Researcher: The target is ThiS, a thiamine biosynthesis protein from Thermodesulfobacteriota. The site covers several strands and their adjoining loops, and the binder is an antibody Fv.

Target sequence: MDIICNGEQKNISPLTTLQDLALTLGLNPRGIVAELNGKIVEHGSFAEHTLREGDRVELIRFVGGG

Starting Fv: VH: QVQLQQSGTELMRPGASVKISCKAFGYTFTSGYMNWMKQRPGQGLDWIGYIYPKSGIATNNRKFKGKATLTVDRSSSTAYMELSSLTSEDSAVYYCARRGAMSPIFDYWGQGTLVTVSA VL: DIVLTQSPTYLAVSLGQRATISCRASESFPEGVPNFLHWYQQKPGQPPKLLIYRASTLQSGIPARFSGSGSRTDFTLTINPVETDDVATYYCQQSLQRPTTFGSGTKLEIK

Predicted structure:
């Protein structure tokens, strides 16, 4: 299925979560937030958000302690 | 160094369309988002939308849906905004501004393009 | 949409004194994520210039007399001490939620 991640179309497997996406991209989930379809999702909820066809995700770097 | 150079002042009639350019220098044009803002005289800023130059995918503020169309020409590292069906309400300074791919801020801004729509 | 209301609209401060500019958000910024509220300075005929991002982080090249604080709905930009170069209009901006929005603005003058 296709999503838009940080402005790029990406083909991902069904049942991929925000956590899976972040890890696949080599990102530490604790070091980022995600804007999913215009709303911020904190890292603690990433595993609860299964991505769907056409979802728009913006991964943003977290600077909470340097 | 990063620089965004916008096209010059536009004097327009109501009902016309205008296309404003924003040429990027000093960074990889496809590495971030190009945003557009509207500022009417003596007023604050309205976010129009952004476009990701690598994909050409744009997202507009619904307030500007049907008014503003965002495009890019990757070969010239230039972003464009077209304003259609101009009215006096479109008279403003328009800015382009870069946002880094994983950044929440506008770190570099163009100099602004004045658009004046007169009867 | 998140509305950002700044106060005061006009602020006159003596040279060398402290200036305090407030930004109140119509929705609370969540705890547990960075405060995506940012401050810009704009002088006439110029584009906005970033001063502070994520509520309290000073942008590179900005003097240390600028600082930011706040959380939830109430955010503050502080200029201490105020210098003549600080005469400008100041805007807060939120990037917590699309559409990103800007505050109503505060014009700083030296009295």
């Amino acid at each position: 299925m296709d999503i838009i991640c940080n402005g790029e179309q990406k083909n991902i497997s069904p049942l991929t979560t925000l956590q899976d996406l972040a890890l696949t991209l080599g990102l530490n989930p604790r070091g980022i937030v995600a804007e999913l379809n215009g709303k911020i999702v904190e890292h603690g909820s990433f595993a609860e958000h299964t991505l769907r066809e056409g979802d728009r995700v913006e991964l943003i770097r977290f600077v909470g302690g340097g | 160094q990063v620089q965004l150079q916008q096209s010059g002042t536009e004097l327009m009639r109501p009902g016309a369309s205008v296309k404003i350019s924003c040429k990027a220098f000093g960074y990889t044009f496809t590495s971030g988002y190009m945003n557009w803002m509207k500022q009417r005289p003596g007023q604050g800023l309205d976010w129009i939308g952004y476009i990701y130059p690598k994909s050409g995918i744009a997202t507009n503020n619904r307030k500007f849906k049907g008014k503003a169309t965002l495009t890019v020409d990757r070969s010239s590292s230039t972003a464009y905004m077209e304003l259609s069906s101009l009215t006096s309400e479109d008279s403003a300074v328009y800015y382009c501004a870069r946002r880094g791919a994983m950044s929440p801020i506008f770190d570099y801004w163009g100099q602004g393009t004045l658009v004046t729509v007169s009867a | 949409d998140i509305v950002l209301t700044q106060s005061p609209t006009y602020l006159a401060v003596s040279l060398g004194q402290r200036a305090t500019i407030s930004c109140r958000a119509s929705e609370s910024f969540p705890e547990g994520v960075p405060n995506f509220l940012h401050w810009y300075q704009q002088k006439p005929g110029q584009p906005p210039k970033l001063l502070i991002y994520r509520a309290s982080t000073l942008q590179s090249g900005i003097p240390a007399r600028f600082s930011g604080s706040g959380s939830r709905t109430d955010f503050t930009l502080t200029i201490n001490p105020v210098e003549t170069d600080d005469v400008a209009t100041y805007y807060c901006q939120q990037s917590l939620q699309r559409p990103t929005t800007f505050g109503s603005g505060t014009k700083l003058e030296i009295k």

Modeller: Every structure and binding outcome here comes from computation, with nothing measured. HC and LC denote the binder's heavy and light chains, each numbered sequentially rather than by an antibody scheme.

Researcher: What comes of HC alanine 101 to lysine together with LC tyrosine 53 to asparagine?

Modeller: The predicted effect is positive, and this candidate becomes the parent, the design that further edits build on. The starting Fv has no reliable placement on the target. Now HC Lys101, in CDR-H3, rests against target Asn6 and forms a salt bridge with target Glu8, while framework LC Asn53 makes no consistent contact. The charge pair plausibly anchors the loop, but neither edit is tested alone.

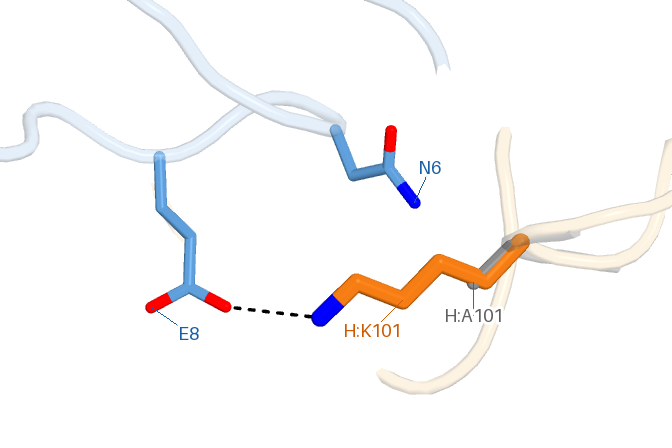
HC alanine 101 to lysine beside target Asn6 and Glu8, with the old side chain gray, the new one orange and target residues blue. Each close-up shows one of several predicted models, with close polar atoms joined by dashes; some don't hold up in repeat predictions, and the text doesn't count them.

Researcher: And HC isoleucine 57 to glutamate?

Modeller: That is predicted to bind worse, so the parent stays. HC Ile57, in CDR-H2, lies against target Ile4, and with glutamate the whole complex becomes uncertain. A charged group probably suits that hydrophobic neighbour poorly.

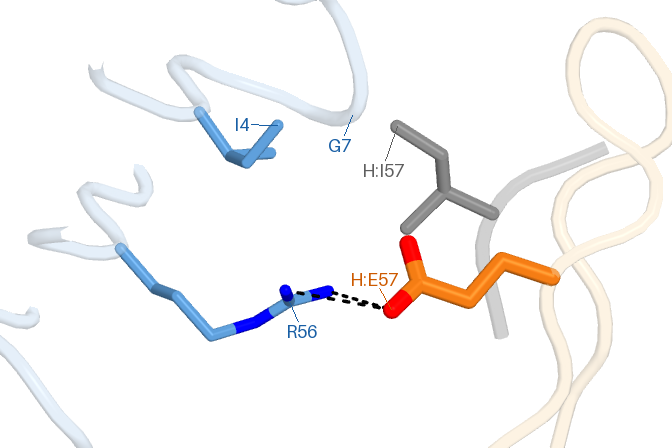
HC isoleucine 57 to glutamate, with target Ile4, Gly7 and Arg56.

Researcher: What about HC tyrosine 33 to lysine?

Modeller: Predicted binding is about the same, and the edit is set aside. This CDR-H1 tyrosine touches target Asn6, Gly7 and Glu58, hydrogen bonding to Glu58 and the backbones of the other two. Lysine only grazes target Glu35 and Glu58. HC Tyr52 picks up contact with target Asn6 and a hydrogen bond to Glu58, which may compensate.

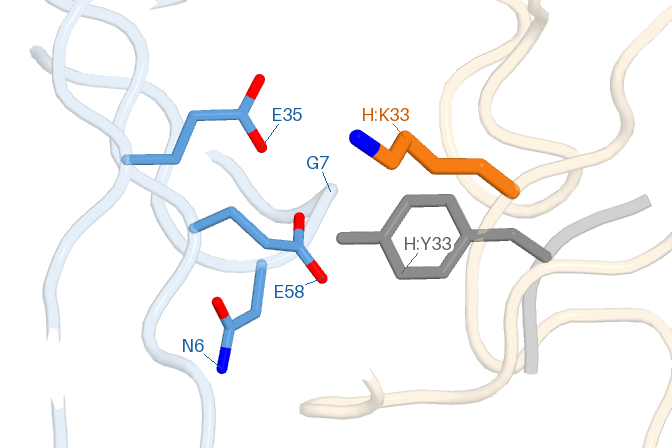
HC tyrosine 33 to lysine, with target Asn6, Gly7, Glu35 and Glu58.

Researcher: How does LC leucine 96 to alanine fare?

Modeller: The predicted effect is neutral, so leucine remains. It sits in CDR-L3 against target Ile40, which alanine hardly reaches. That side-chain contact seems to contribute little.

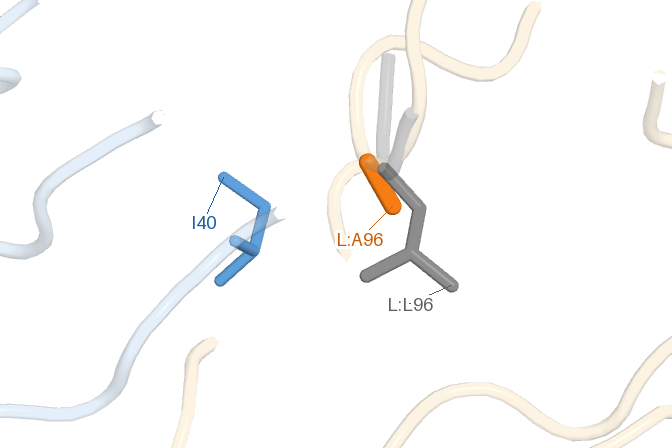
LC leucine 96 to alanine, with target Ile40.

Researcher: And HC proline 104 to isoleucine?

Modeller: The modelled interaction gets stronger, and the edit joins the parent. Both residues meet target Ile60 from CDR-H3, while LC Phe36 loses its contact with that residue. A branched hydrophobic side chain may fit better, or removing proline may relax the loop; the contacts alone don't settle it.

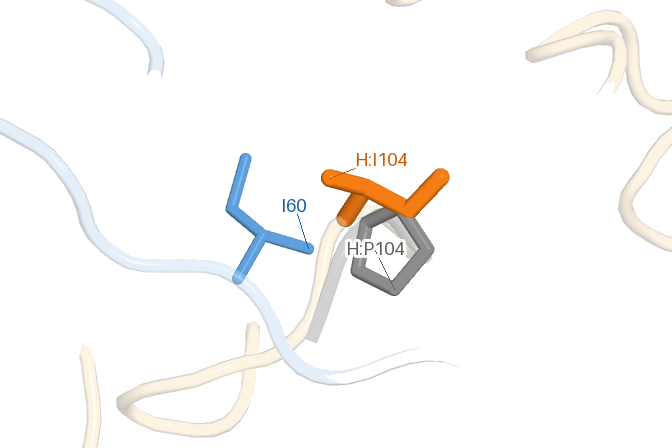
HC proline 104 to isoleucine, with target Ile60.

Researcher: What about LC phenylalanine 36 to tyrosine with LC arginine 98 to lysine?

Modeller: This candidate is predicted to bind better, and both edits carry forward. In CDR-L3, LC Lys98 keeps arginine's salt bridge to target Glu35 and backbone hydrogen bond with target Gly38, and adds a salt bridge to target Glu58. In CDR-L1, LC Tyr36 retains contact with target Ile40 but not target Val33. HC Tyr33, meanwhile, lets go of target Glu58. Pairing with both glutamates is a plausible source of the gain, though the edits' contributions aren't separated.

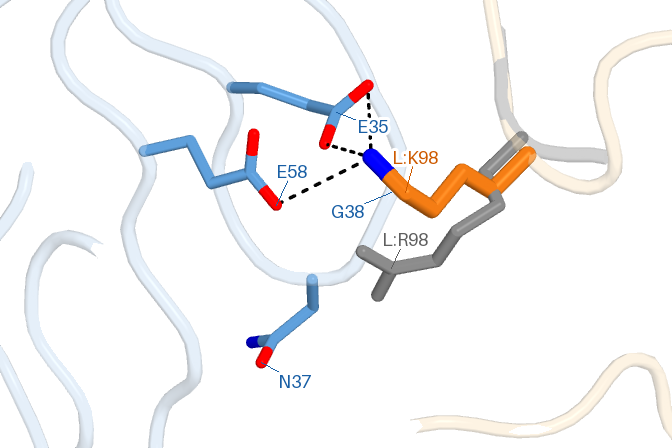
LC arginine 98 to lysine, with target Glu35, Asn37, Gly38 and Glu58.

Researcher: What does HC serine 103 to glycine do?

Modeller: The modelled interaction gets much weaker, so serine stays. This CDR-H3 serine only brushes target Ile60 and Gly65, and glycine still brushes Ile60, so direct contacts hardly explain the drop. Elsewhere, HC Tyr33 loses its hydrogen bond to the target Asn6 backbone. Glycine's flexibility may unsettle the loop.

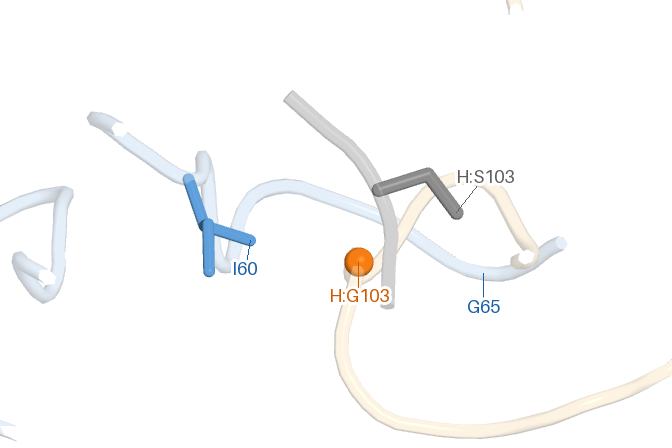
HC serine 103 to glycine, with target Ile60 and Gly65.

Researcher: And HC lysine 54 to leucine with LC leucine 96 to glutamate?

Modeller: The predicted effect is strongly negative, and neither is kept. HC Leu54, in CDR-H2, still touches target Glu8 but offers it no positive charge. LC Glu96 still meets target Ile40, even adding a backbone hydrogen bond, yet puts a charge beside a hydrophobic side chain. Either mismatch could be responsible. Since alanine is tolerated at LC 96, losing leucine alone seems an unlikely cause.

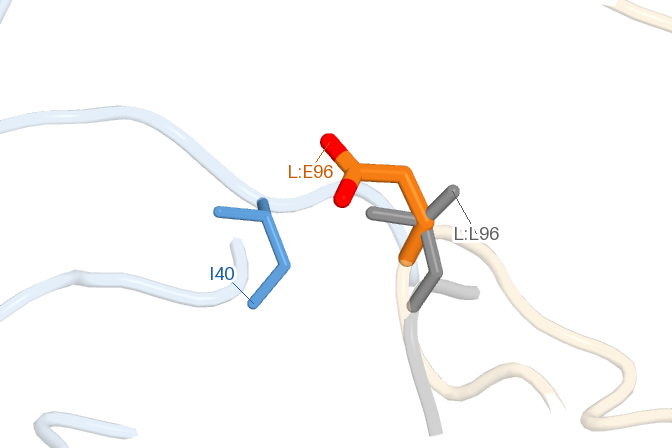
LC leucine 96 to glutamate, with target Ile40.

Researcher: How about HC tyrosine 33 to leucine?

Modeller: The modelled interaction is essentially unchanged, and the parent stands. Leucine gives up tyrosine's contact and hydrogen bond with target Asn6 and only skims target Glu58. As with lysine here, HC Tyr52 engages both target residues, suggesting that it can cover for the missing ring.

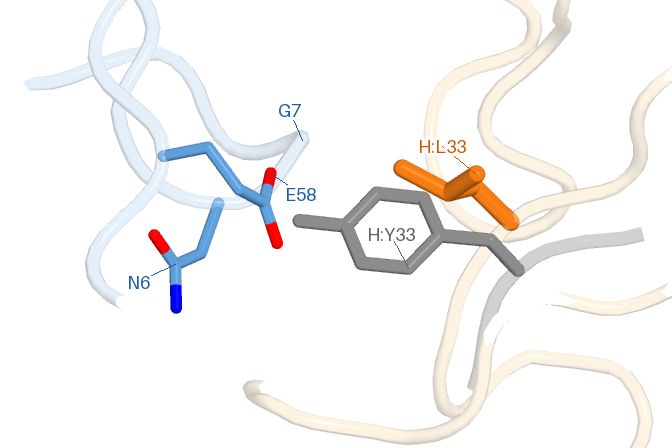
HC tyrosine 33 to leucine, with target Asn6, Gly7 and Glu58.

Researcher: What comes of HC isoleucine 57 to valine plus LC lysine 98 to aspartate?

Modeller: The pair is predicted to bind far worse and is dropped. LC Asp98 loses the salt bridges to target Glu35 and Glu58 and puts a like charge near Glu35, although it keeps the backbone bond to target Gly38 and pairs with target Arg56. HC Val57 loses isoleucine's contact with target Glu8. Charge reversal is a likely cause, but the shorter valine may share the blame.

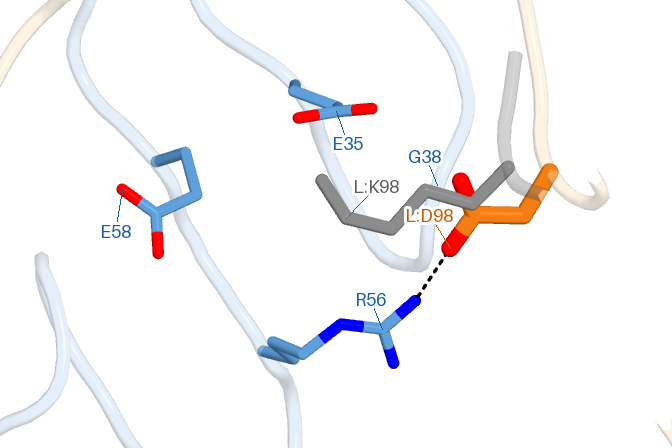
LC lysine 98 to aspartate, with target Glu35, Gly38, Arg56 and Glu58.

Researcher: And HC threonine 59 to tryptophan?

Modeller: Here the predicted effect is positive, making this candidate the parent. Threonine's hydrogen bond to target Arg56 gives way to a broad ring lying across target Asn37, Gly38 and Arg56. Nearby in CDR-H2, the HC Ala58 backbone now hydrogen bonds to target Arg56, and HC Ile57 regains target Ile4. Covering more surface while replacing the lost bond probably explains the gain.

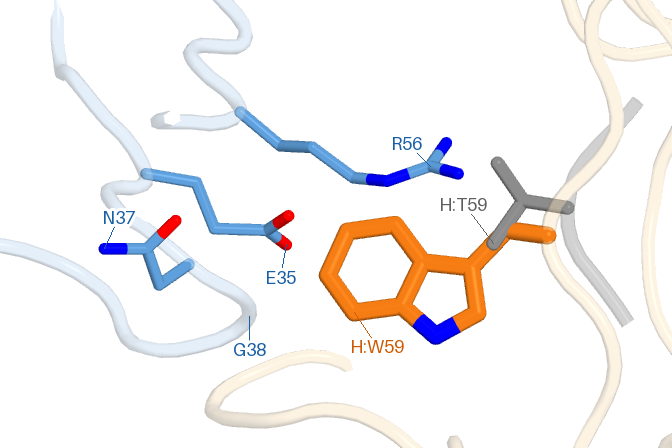
HC threonine 59 to tryptophan, with target Glu35, Asn37, Gly38 and Arg56.

Researcher: What about HC methionine 102 to tryptophan with HC isoleucine 105 to leucine?

Modeller: Predicted binding holds level, and neither CDR-H3 edit is adopted. HC Met102 nestles among target Leu27, Leu59, Ile60 and Arg61, with a backbone hydrogen bond to Arg61. Tryptophan keeps most of this, exchanging target Ile60 for Asn6 in what looks like an even trade. Neither residue at HC 105 makes lasting target contact.

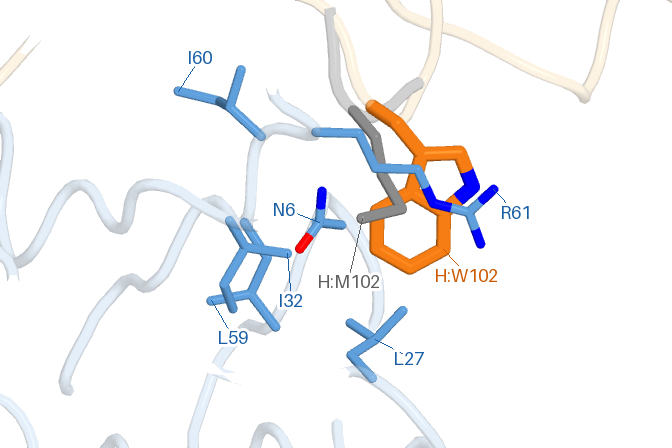
HC methionine 102 to tryptophan, with target Asn6, Leu27, Ile32, Leu59, Ile60 and Arg61.

Researcher: And HC methionine 102 to tryptophan alone?

Modeller: Again the predicted effect is neutral, so methionine stays. Tryptophan retains target Leu27, Leu59 and Arg61, including the backbone bond, but loses Ile60. Extra bulk apparently adds nothing, and the HC 105 edit is unlikely to be hiding a benefit in the paired candidate.

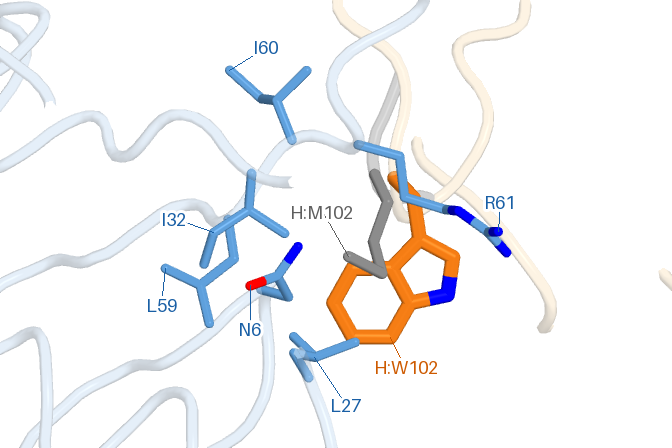
HC methionine 102 to tryptophan, among target Asn6, Leu27, Ile32, Leu59, Ile60 and Arg61.

Researcher: How does LC tyrosine 36 to histidine fare?

Modeller: It is predicted to bind about as well as the parent, which is retained. In this parent, tyrosine touches target Val33 and Ile40, whereas histidine reaches only Ile40. A new hydrogen bond from LC Arg54 to the target Arg61 backbone may offset that.

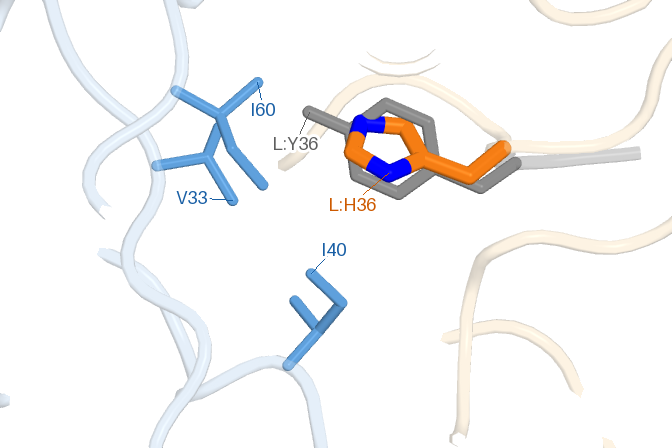
LC tyrosine 36 to histidine, with target Val33, Ile40 and Ile60.

Researcher: What does HC serine 55 to histidine do?

Modeller: The modelled interaction gets weaker, so serine remains. From CDR-H2, it hydrogen bonds to the target Gly7 backbone. Histidine instead touches and hydrogen bonds to target Glu8, while HC Ile57 loses that residue and LC Lys98 loses its salt bridge to target Glu58. The larger ring may shift the binder enough to disturb contacts elsewhere.

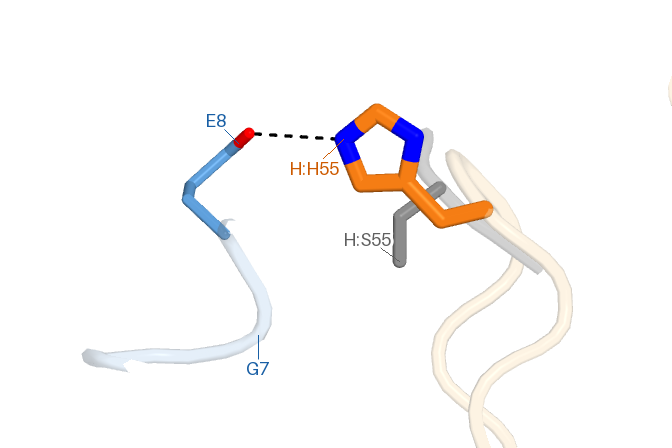
HC serine 55 to histidine, with target Gly7 and Glu8.

Researcher: And LC tyrosine 36 to isoleucine?

Modeller: Predicted binding hardly moves, and tyrosine stays. Isoleucine keeps target Ile40 and loses target Val33, which LC Pro34 picks up. LC Gly32 also gains a backbone hydrogen bond with target His43, so CDR-L1 seems able to redistribute its contacts.

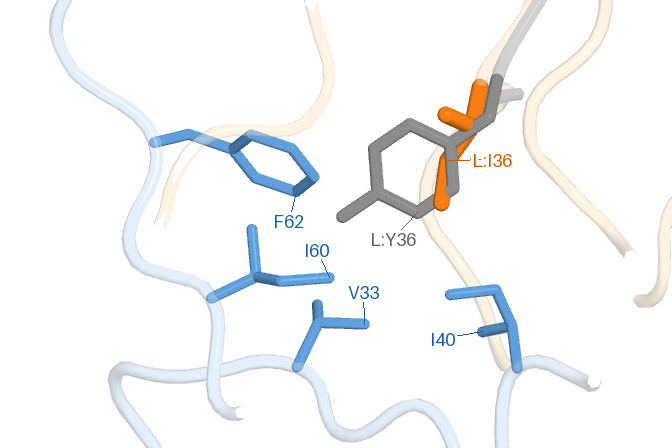
LC tyrosine 36 to isoleucine, with target Val33, Ile40, Ile60 and Phe62.

Researcher: Which candidate comes out best overall?

Modeller: The one that introduces HC Trp59. It also carries HC Lys101 and Ile104, and LC Tyr36, Asn53 and Lys98. It is predicted to bind far better than the start, with a confidently modelled interface.

Final Fv: VH: QVQLQQSGTELMRPGASVKISCKAFGYTFTSGYMNWMKQRPGQGLDWIGYIYPKSGIAWNNRKFKGKATLTVDRSSSTAYMELSSLTSEDSAVYYCARRGKMSIIFDYWGQGTLVTVSA VL: DIVLTQSPTYLAVSLGQRATISCRASESFPEGVPNYLHWYQQKPGQPPKLLINRASTLQSGIPARFSGSGSRTDFTLTINPVETDDVATYYCQQSLQKPTTFGSGTKLEIK

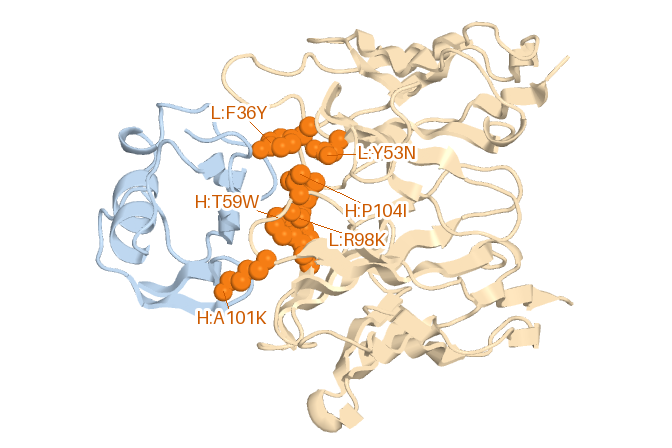
The whole final complex, with the target pale blue, the binder pale orange and side chains that differ from the start as orange spheres.

Researcher: So what does this target want from a binder?

Modeller: The predictions favor positive charges facing its glutamates: HC Lys54 and Lys101 at target Glu8, LC Lys98 at target Glu35 and Glu58, and HC Arg99 at target Glu58. They also favor broad or hydrophobic side chains: HC Trp59 over target Asn37, Gly38 and Arg56, HC Ile104 against target Ile60, and methionine or tryptophan at HC 102 by target Leu27 and Leu59. Backbone hydrogen bonds from HC 102, LC 96 and LC 98 tie in target Arg61, Ile40 and Gly38, respectively.

HC 33 and LC 36 tolerate the replacements tried, whereas serine is preferred over histidine at HC 55 and over glycine at HC 103. The predictions argue against glutamate at HC 57 and, with the caution that these come from paired edits, against acidic residues at LC 96 or LC 98 and removing the charge at HC 54.